# Substitutions at a nanobody interface with a DUF7678 domain

The surface this nanobody covers has two parts. One is a helix near the target's C-terminus, carrying both nonpolar and charged side chains, and the other is a neighbouring pair of strands with the loop that joins them. The target is a DUF7678 domain-containing protein, possibly just one domain of it.

Target sequence: MWSEGILTGPKTGVPYKYWVKHYEEGSEFGIDGGRISKLTIRRLNDHRDLCNYDRGWDVKPAGEVRAVYAMILEKYN

Starting nanobody: QVQLQESGGGLVQAGGSLRLSCAASGNITRSTYMGWYRQAPGKEREFVAGILASFTEYADSVKGRFTISRDNAKNTVYLQMNSLKPEDTAVYYCAANFFNKLGPYWGQGTQVTVSS

The two are predicted to dock like this:
């Protein structure tokens, strides 16, 4: 199942777009063995991808993106 | 719209403590990021602390002195401020960032004044 949405960066106030592929149960392909197998977080003011997971880490969240990421994990993982 | 109301500000001597409260009129969920921010005269508003479910974070300038917490039954977030310094003098604001909504939603602020 794919979900998407928009979140506000809590330190800068800038909007982030996310796309997340998630399942009903966790697996070895999920973040921390969880239900999320793919996640992209894009900062909308400059369109940079600041978090990308695809059955493994490509771009780890840093700075305030860690808070945005945590909100998504709390919802879907 | 959710309303946020801060309380607990005041005048305190350096080295003292204060506890701020932020009461929300709507439900705060595990996916709602609650934060404390402050703005001193002539300066930009800055991040102080944030909390989500089991995730907390702090500005470097307040680590070890301030503690953010939440009481879900009371729909309230707290900021315990210890070892206060004159440079902590500011208006303190509570803010909420709800899941899948652009925000933040701001409170009206509470003044904290730390005398030397």
């Amino acid at each position: 199942m794919w979900s998407e949405g928009i979140l506000t960066g809590p330190k800068t106030g800038v909007p982030y777009k996310y796309w997340v592929k998630h399942y009903e149960e966790g697996s070895e392909f999920g973040i921390d063995g969880g239900r999320i197998s793919k996640l992209t977080i894009r900062r909308l003011n400059d369109h940079r991808d600041l978090c990308n997971y695809d059955r493994g880490w490509d771009v780890k969240p840093a700075g305030e993106v860690r808070a945005v990421y945590a909100m998504i994990l709390e919802k879907y993982n | 719209q959710v309303q946020l109301q801060e309380s607990g500000g005041g005048l305190v001597q350096a080295g003292g403590s204060l506890r701020l409260s932020c009461a929300a009129s709507g439900n705060i969920t595990r996916s709602t990021y609650m934060g404390w921010y402050r703005q001193a005269p002539g300066k930009e508003r800055e991040f102080v602390a944030g909390i989500l479910a089991s995730f907390t974070e702090y500005a470097d300038s307040v680590k070890g002195r301030f503690t953010i917490s939440r009481d879900n039954a009371k729909n309230t977030v707290y900021l315990q401020m210890n070892s206060l310094k004159p440079e902590d003098t500011a208006v303190y604001y509570c803010a909420a960032n709800f899941f899948n909504k652009l925000g933040p939603y701001w409170g009206q602020g509470t003044q904290v004044t730390v005398s030397s």

All structures and binding changes here come from a computational model, and none has been observed experimentally. Numbering runs sequentially along each chain and follows no antibody scheme. Every substitution is in the binder, and each variant is built on and compared with the best design so far.

## CDR3 along the target's strand

The first variant is K101->R, at a CDR3 lysine that only grazes the target's I6 and T8. It ranks about level with the starting design and is not kept. Arginine grazes the same residues, so exchanging one long, positive side chain for another seems to matter little.

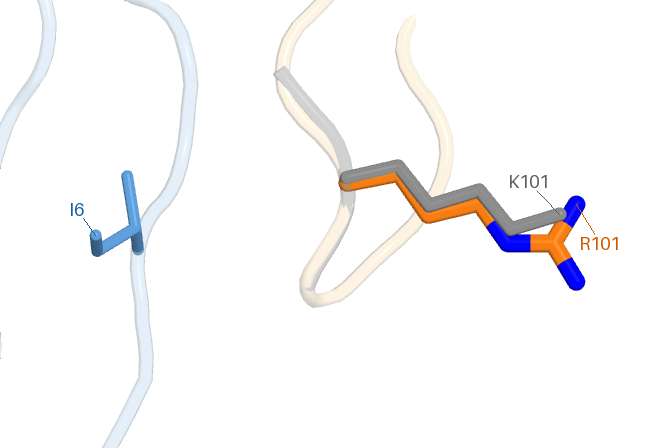
K101->R beside the target's I6, with the old side chain in gray, the new one in orange and target residues in blue. The close-ups each come from a single predicted structure, whose polar contacts are dashed; only those that persist from model to model count as bonds in the text.

L102->P replaces a leucine that rests against the target's I6 and P15. Predicted binding is essentially unchanged, and the starting design stays. Proline makes no lasting contact, and the backbone hydrogen bond from the binder's G103 to the target's T8 also goes. Apparently neither contact is decisive in this design.

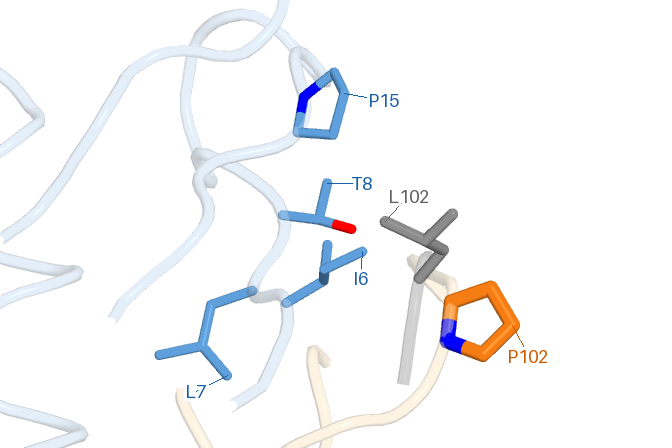
L102->P with the target's I6, L7, T8 and P15.

## CDR1 and CDR2 against the helix

S31->A/A53->H/K101->L changes a residue in each CDR. Beforehand, S31 brushes the target's M71, E74 and K75, A53 brushes E74, and K101 brushes I6 and T8. The variant is predicted to bind more tightly and becomes the best design so far.

A31 now packs against the target's E74 and K75, H53 against E74, and the backbone of L101 hydrogen-bonds to T8. The binder's N100 leaves the target's Y18 and bonds to the backbone of I6, partly through its own backbone, while the binder's F99 loses the target's Y76. Closer helix packing and better strand pairing may both help, but no single substitution can be credited.

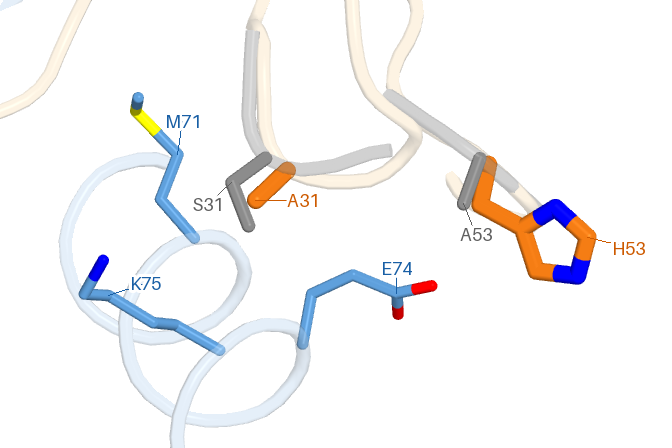
S31->A and A53->H with the target's M71, E74 and K75.

In E57->P/F98->W, the CDR2 glutamate starts out in a salt bridge with the target's K11, and the CDR3 phenylalanine lies lightly against I6, L7 and M71. This variant ranks far lower and is set aside. The model cannot place it with confidence. Proline removes the charge and restricts the backbone, which could explain the result, although the larger tryptophan may contribute.

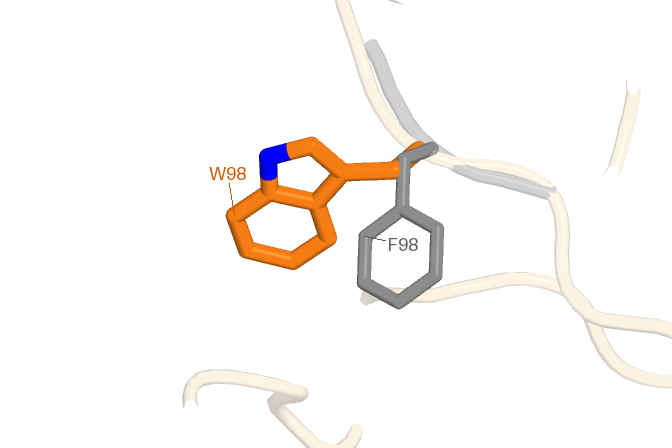
F98->W, with no target residue near enough to be drawn.

H53->Y alters the CDR2 histidine that lies against the target's E74. By the score the variant is greatly inferior, so histidine stays. No reliable pose emerges, and one possible reading is that the longer tyrosine does not fit beside the helix.

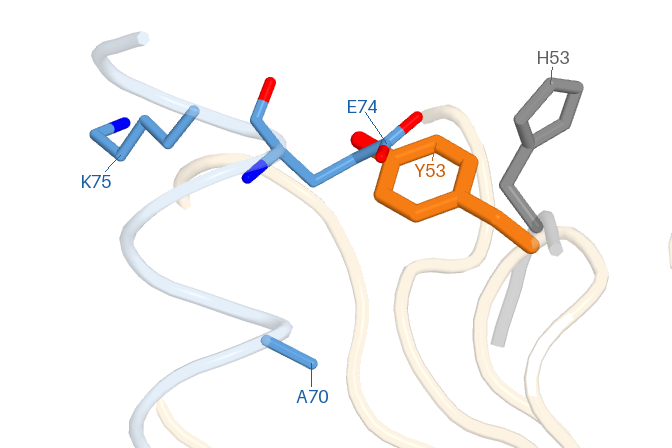
H53->Y laid onto the earlier design's pose, with the target's A70, E74 and K75.

## CDR3 between helix and strands

Next comes F99->Y/L101->V. F99 sits among the target's L7, Y18, M71, I72 and K75, where the strands meet the helix, and L101 bonds through its backbone to T8. The pair is predicted to bind much more weakly and is dropped.

V101 keeps the backbone bond. Y99 gains a hydrogen bond to the backbone of the target's M71 but no longer packs against Y18 or I72, and the binder's H53 comes away from E74. The hydroxyl may keep the ring from settling into this largely nonpolar pocket, though valine's part cannot be separated out.

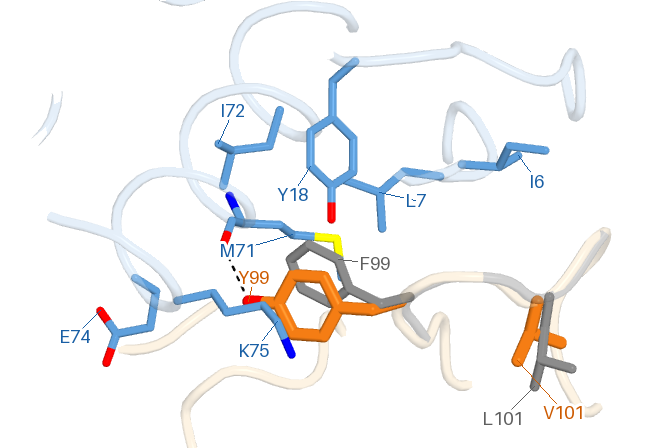
F99->Y and L101->V with target residues including L7, Y18, M71, I72 and K75.

L102->Y acts on a leucine that, in the best design so far, has only glancing contact with the target's I6, T8 and P15. The ranking hardly moves, and leucine is retained. Tyrosine does pack against I6 and P15, but as with proline earlier, contact at this position seems to count for little.

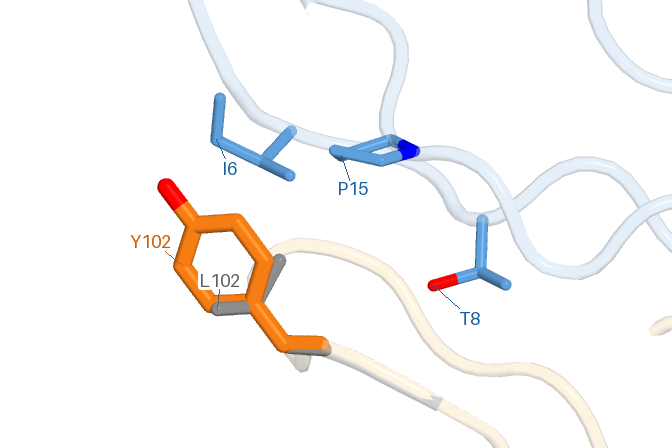
L102->Y with the target's I6, T8 and P15.

With L101->N, a polar side chain replaces the leucine whose backbone bonds to the target's T8. The variant ranks lower and is not carried forward. Asparagine makes the same bond, so the contacts do not explain the difference. The side chain may influence the shape of the loop.

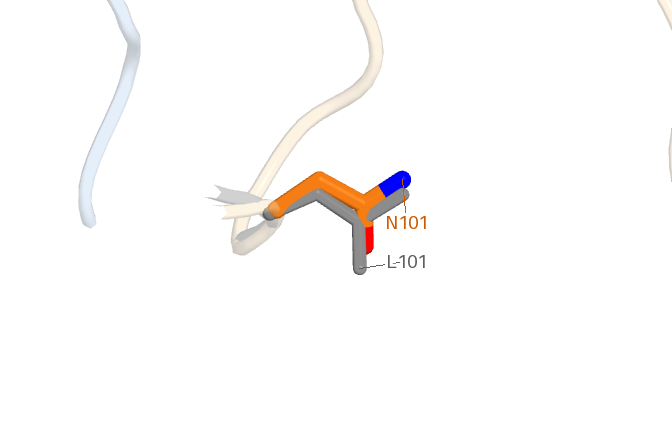
L101->N, with no target residue close enough to appear.

## The helix face and the loop beside it

F55->D/E57->Y/L101->T touches three contacts: F55 lies across the target's R66, A67 and A70, E57 pairs with K11, and L101 has its backbone bond to T8. Much weaker binding is predicted, and the substitutions are discarded. There is no trustworthy pose to inspect. Putting a charge over two alanines while removing a salt bridge is plausibly costly, but the effects are confounded.

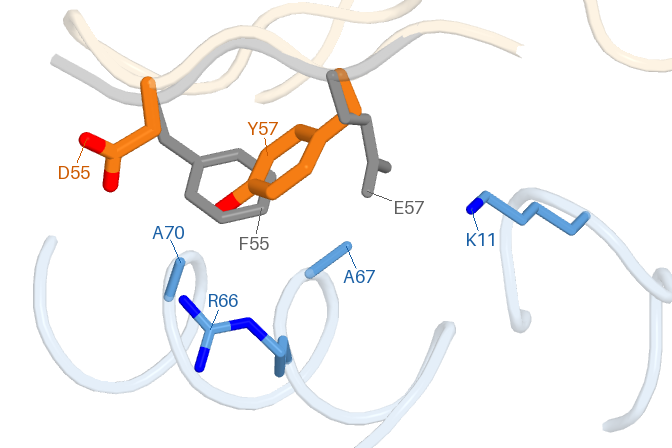
E57->Y and F55->D laid onto the earlier design's pose, with the target's K11, R66, A67 and A70.

In Y33->I/H53->F/N100->G, the CDR1 tyrosine spans the target's P10, A67 and M71, the histidine meets E74, and the asparagine bonds to the backbone of I6. The result is far inferior by the score and is not kept. Again the model finds no convincing placement. Isoleucine may be too short to bridge loop and helix, phenylalanine may crowd the helix, and glycine may loosen CDR3.

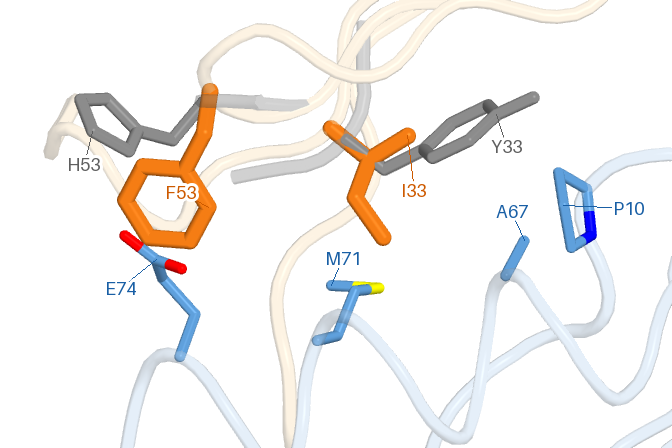
Y33->I and H53->F laid onto the earlier design's pose, with the target's P10, A67, M71 and E74.

Y33->M/N100->Y/G103->H replaces the same tyrosine and asparagine, along with the glycine whose backbone bonds to the target's T8. It ranks far below the best design so far, which stands.

M33 holds the target's A67 and M71 but loses P10. Y100 leaves I6 to pack against and hydrogen-bond with K75, and neither position 101 nor 103 of the binder still bonds to T8. The binder's F47 gains contact with the target's P10, and its E57 packs against K11 and adds a salt bridge to R66. These additions apparently cannot make up for the losses along the strand and at position 33.

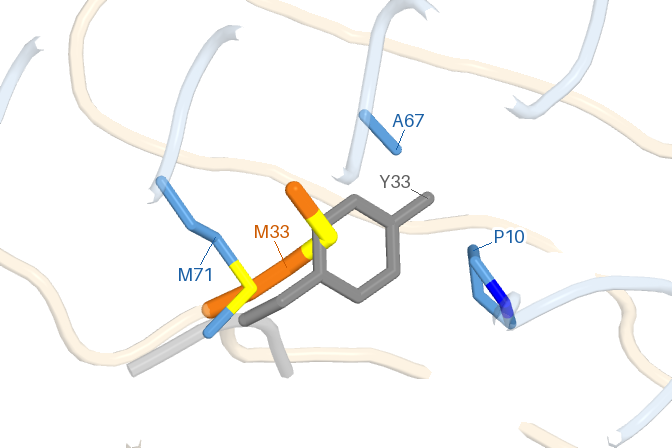
Y33->M with the target's P10, A67 and M71.

L52->V/H53->G shortens two adjacent CDR2 residues, the leucine packed against the target's A70 and M71 and the histidine against E74. Tighter binding is predicted, and this becomes the best design so far. Valine keeps both contacts, while glycine only skims E74. With no contact gained, the benefit may come from less crowding or an easier backbone turn, and it could belong to either substitution.

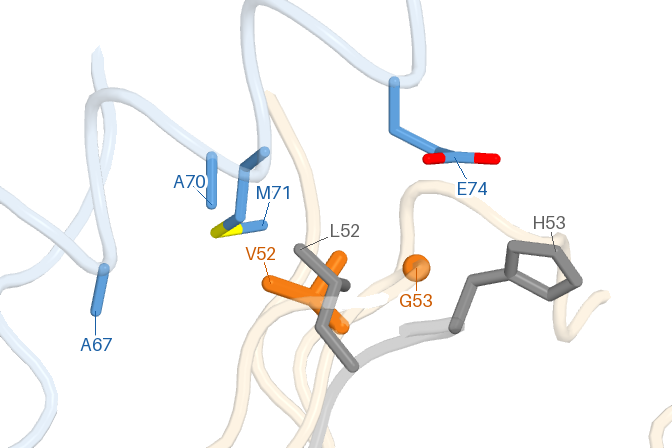
L52->V and H53->G with the target's A67, A70, M71 and E74.

## Around the target's M71

N97->A/F99->R changes an asparagine loosely touching the target's T8, P10 and M71, and the phenylalanine in the pocket lined by L7, Y18, M71, I72 and K75. The variant is predicted to bind far more weakly and is dropped. Its pose is too uncertain to read. Arginine would bring a positive charge into nonpolar surroundings next to a lysine, a likely penalty, although it is not tested alone.

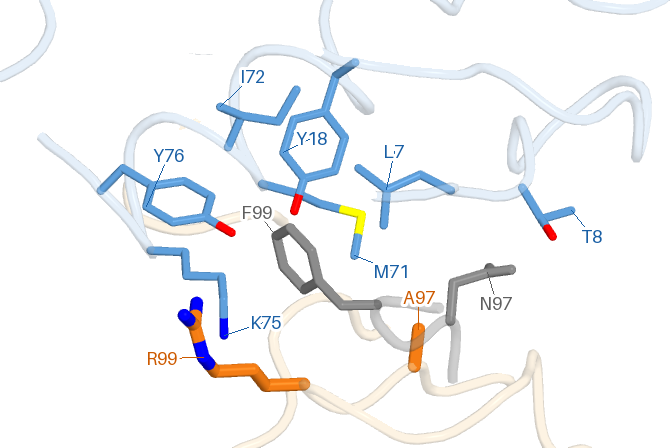
F99->R and N97->A laid onto the earlier design's pose, with target residues including L7, T8, Y18, M71, I72 and K75.

Before Y33->F/G53->L/G103->N, the tyrosine covers the target's P10, A67 and M71, G53 skims E74, and G103 bonds to T8. This combination ranks much lower and is not adopted.

F33 loses A67, L53 packs against E74, and N103 has no lasting contact. The binder's T32 gains the target's L7 and M71, and F47 gains P10. However, the binder's R30 loses its salt bridge to the target's E74, and A31 stops packing against E74 and K75. CDR1 seems to sit differently on the helix, perhaps pushed by the leucine, though any of the three could be responsible.

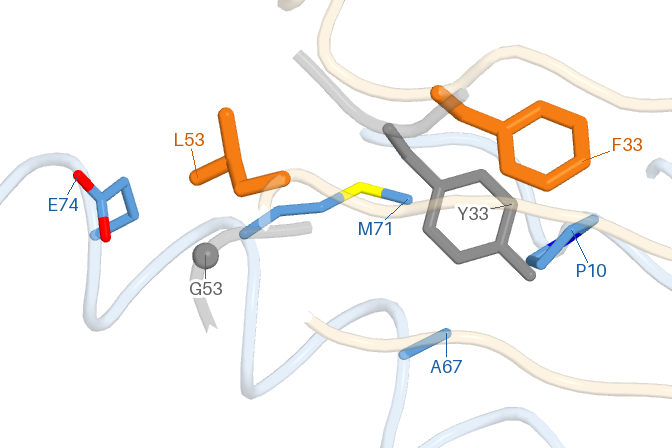
Y33->F and G53->L with the target's P10, A67, M71 and E74.

F55->S on its own exchanges the ring lying over the target's R66, A67 and A70 for a small polar group. The score puts it far behind, and phenylalanine stays.

Serine makes no steady contact. The binder's framework also rearranges at the target's loop: Y37 loses its bond to P10 and F47 loses K11, while Y37 and R45 pick up K11. On the helix, the binder's V52 gains E74 and A31 loses K75. The ring probably both covers the flat alanine patch and steadies the binder's orientation.

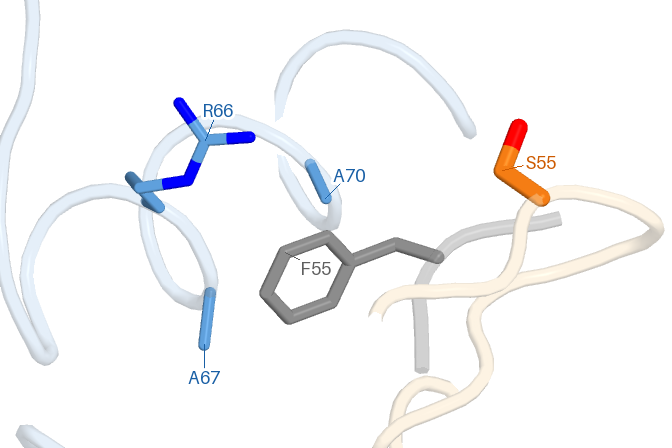
F55->S with the target's R66, A67 and A70.

M34->L/F99->L/G103->S combines a CDR1 methionine that has no regular target contact with the pocket phenylalanine and the glycine bonded to the target's T8. It is greatly inferior by the score and is set aside. The model settles on no dependable pose. Leucine may underfill the pocket, but changes to the binder's core at 34 or its backbone at 103 could also matter.

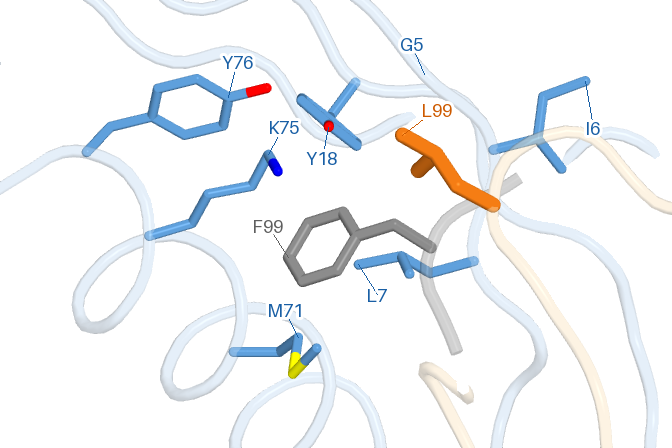
F99->L with target residues including L7, Y18, M71, K75 and Y76.

## CDR3 from the target's loop to its strand

N97->F places an aromatic ring where asparagine makes only faint contact with the target's T8, P10 and M71. The variant ranks higher and takes over as the best design so far. F97 packs against T8 and P10, with the other contacts maintained. It probably fills spare space, and a proline ring is a good partner for an aromatic face.

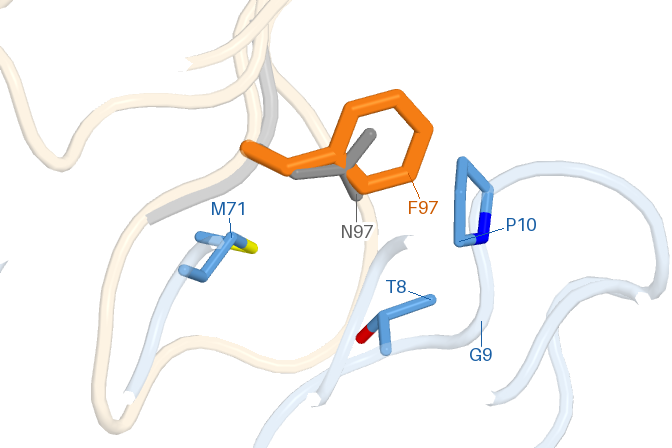
N97->F with the target's T8, G9, P10 and M71.

F97->G/F99->L/L101->R replaces that ring on the target's T8 and P10, the ring in the pocket, and the leucine bonded to T8. Predicted binding is much weaker, so none of these is carried forward.

The pose shifts. G97 only brushes the target's M71, L99 keeps most of the pocket but loses L7, and R101 lacks the backbone bond. The binder's R30 loses its salt bridge and A31 its helix packing, while its T32 reaches M71 and its Y37 and R45 reach K11. Shrinking both rings probably leaves CDR3 less able to hold the binder in place.

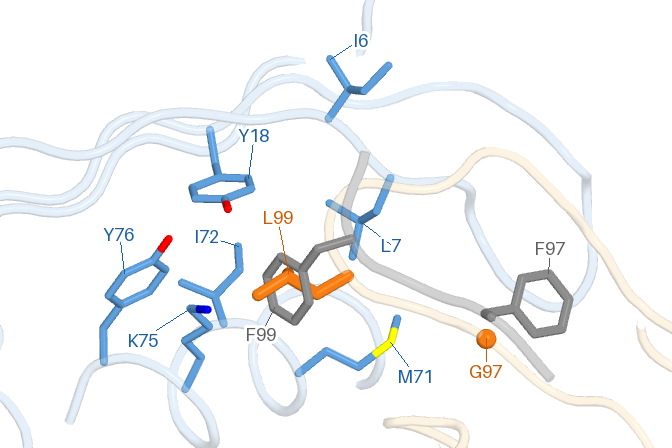
F99->L and F97->G with target residues including L7, Y18, M71, I72 and K75.

In F98->W/N100->I, the phenylalanine lightly touches the target's L7 and M71, and the asparagine hydrogen-bonds to the backbone of I6. The variant is inferior by the score and is not kept. W98 touches as lightly as before, but I100 has no steady contact, and the binder's L101 and G103 both lose their bonds to the target's T8. This suggests that asparagine helps align CDR3 with the strand, although tryptophan may share the responsibility.

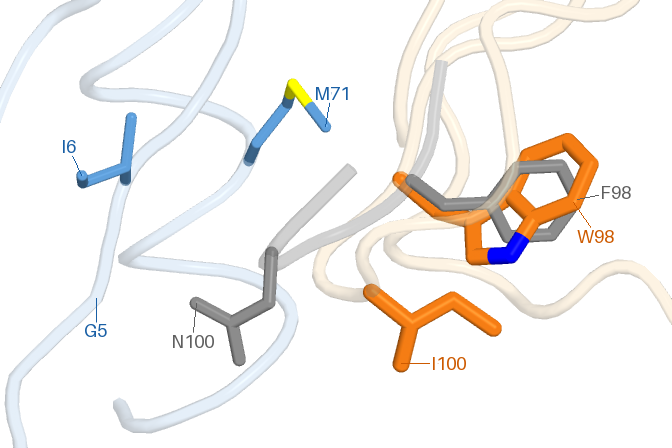
F98->W and N100->I with the target's G5, I6 and M71.

## What the target wants from a binder

The best design overall carries S31->A/L52->V/A53->G/N97->F/K101->L. It is predicted to bind far more tightly than the starting nanobody, with a confidently modelled interface.

Final nanobody: QVQLQESGGGLVQAGGSLRLSCAASGNITRATYMGWYRQAPGKEREFVAGIVGSFTEYADSVKGRFTISRDNAKNTVYLQMNSLKPEDTAVYYCAAFFFNLLGPYWGQGTQVTVSS

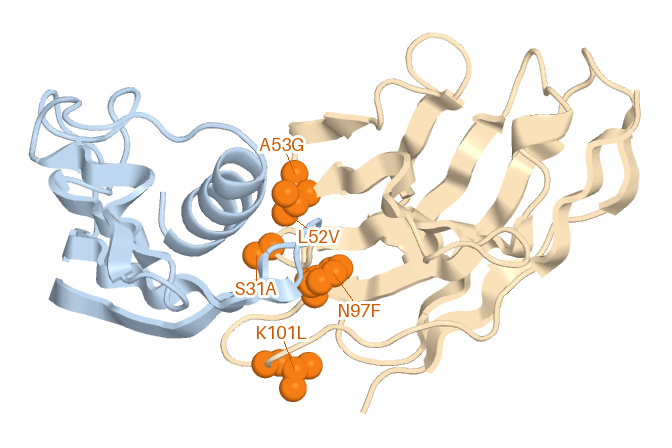
The final complex, with the target in pale blue, the binder in pale orange and side chains that differ from the start as orange spheres.

The predictions favor aromatic side chains at four binder positions. F97 covers the target's T8 and P10, and F55 covers R66, A67 and A70, each supported by a single substitution. F99 fills the pocket formed by the target's L7, Y18, M71, I72 and K75, and Y33 bridges P10 to A67 and M71. Every variant replacing either ranks far lower, though always with other substitutions present.

Close to the helix, the predictions favor small binder residues: A31, V52 and G53. Along the strand they favor N100, L101 and G103, which hydrogen-bond to the target's I6 and T8, largely through their backbones. Binder position 102 tolerates quite different side chains. The modelled interface also retains salt bridges from the binder's R30 to the target's E74 and from E57 to K11, plus framework contacts from Y37 and F47 to the target's loop, though none is tested in isolation.

The clearest things to avoid in the binder are a small polar residue at 55, tyrosine at 53 and asparagine at 101. Combined variants also argue against polar or smaller residues at 99, against losing the charge at 57, and against changes that pull CDR3 off the target's strand, even when they add contacts elsewhere.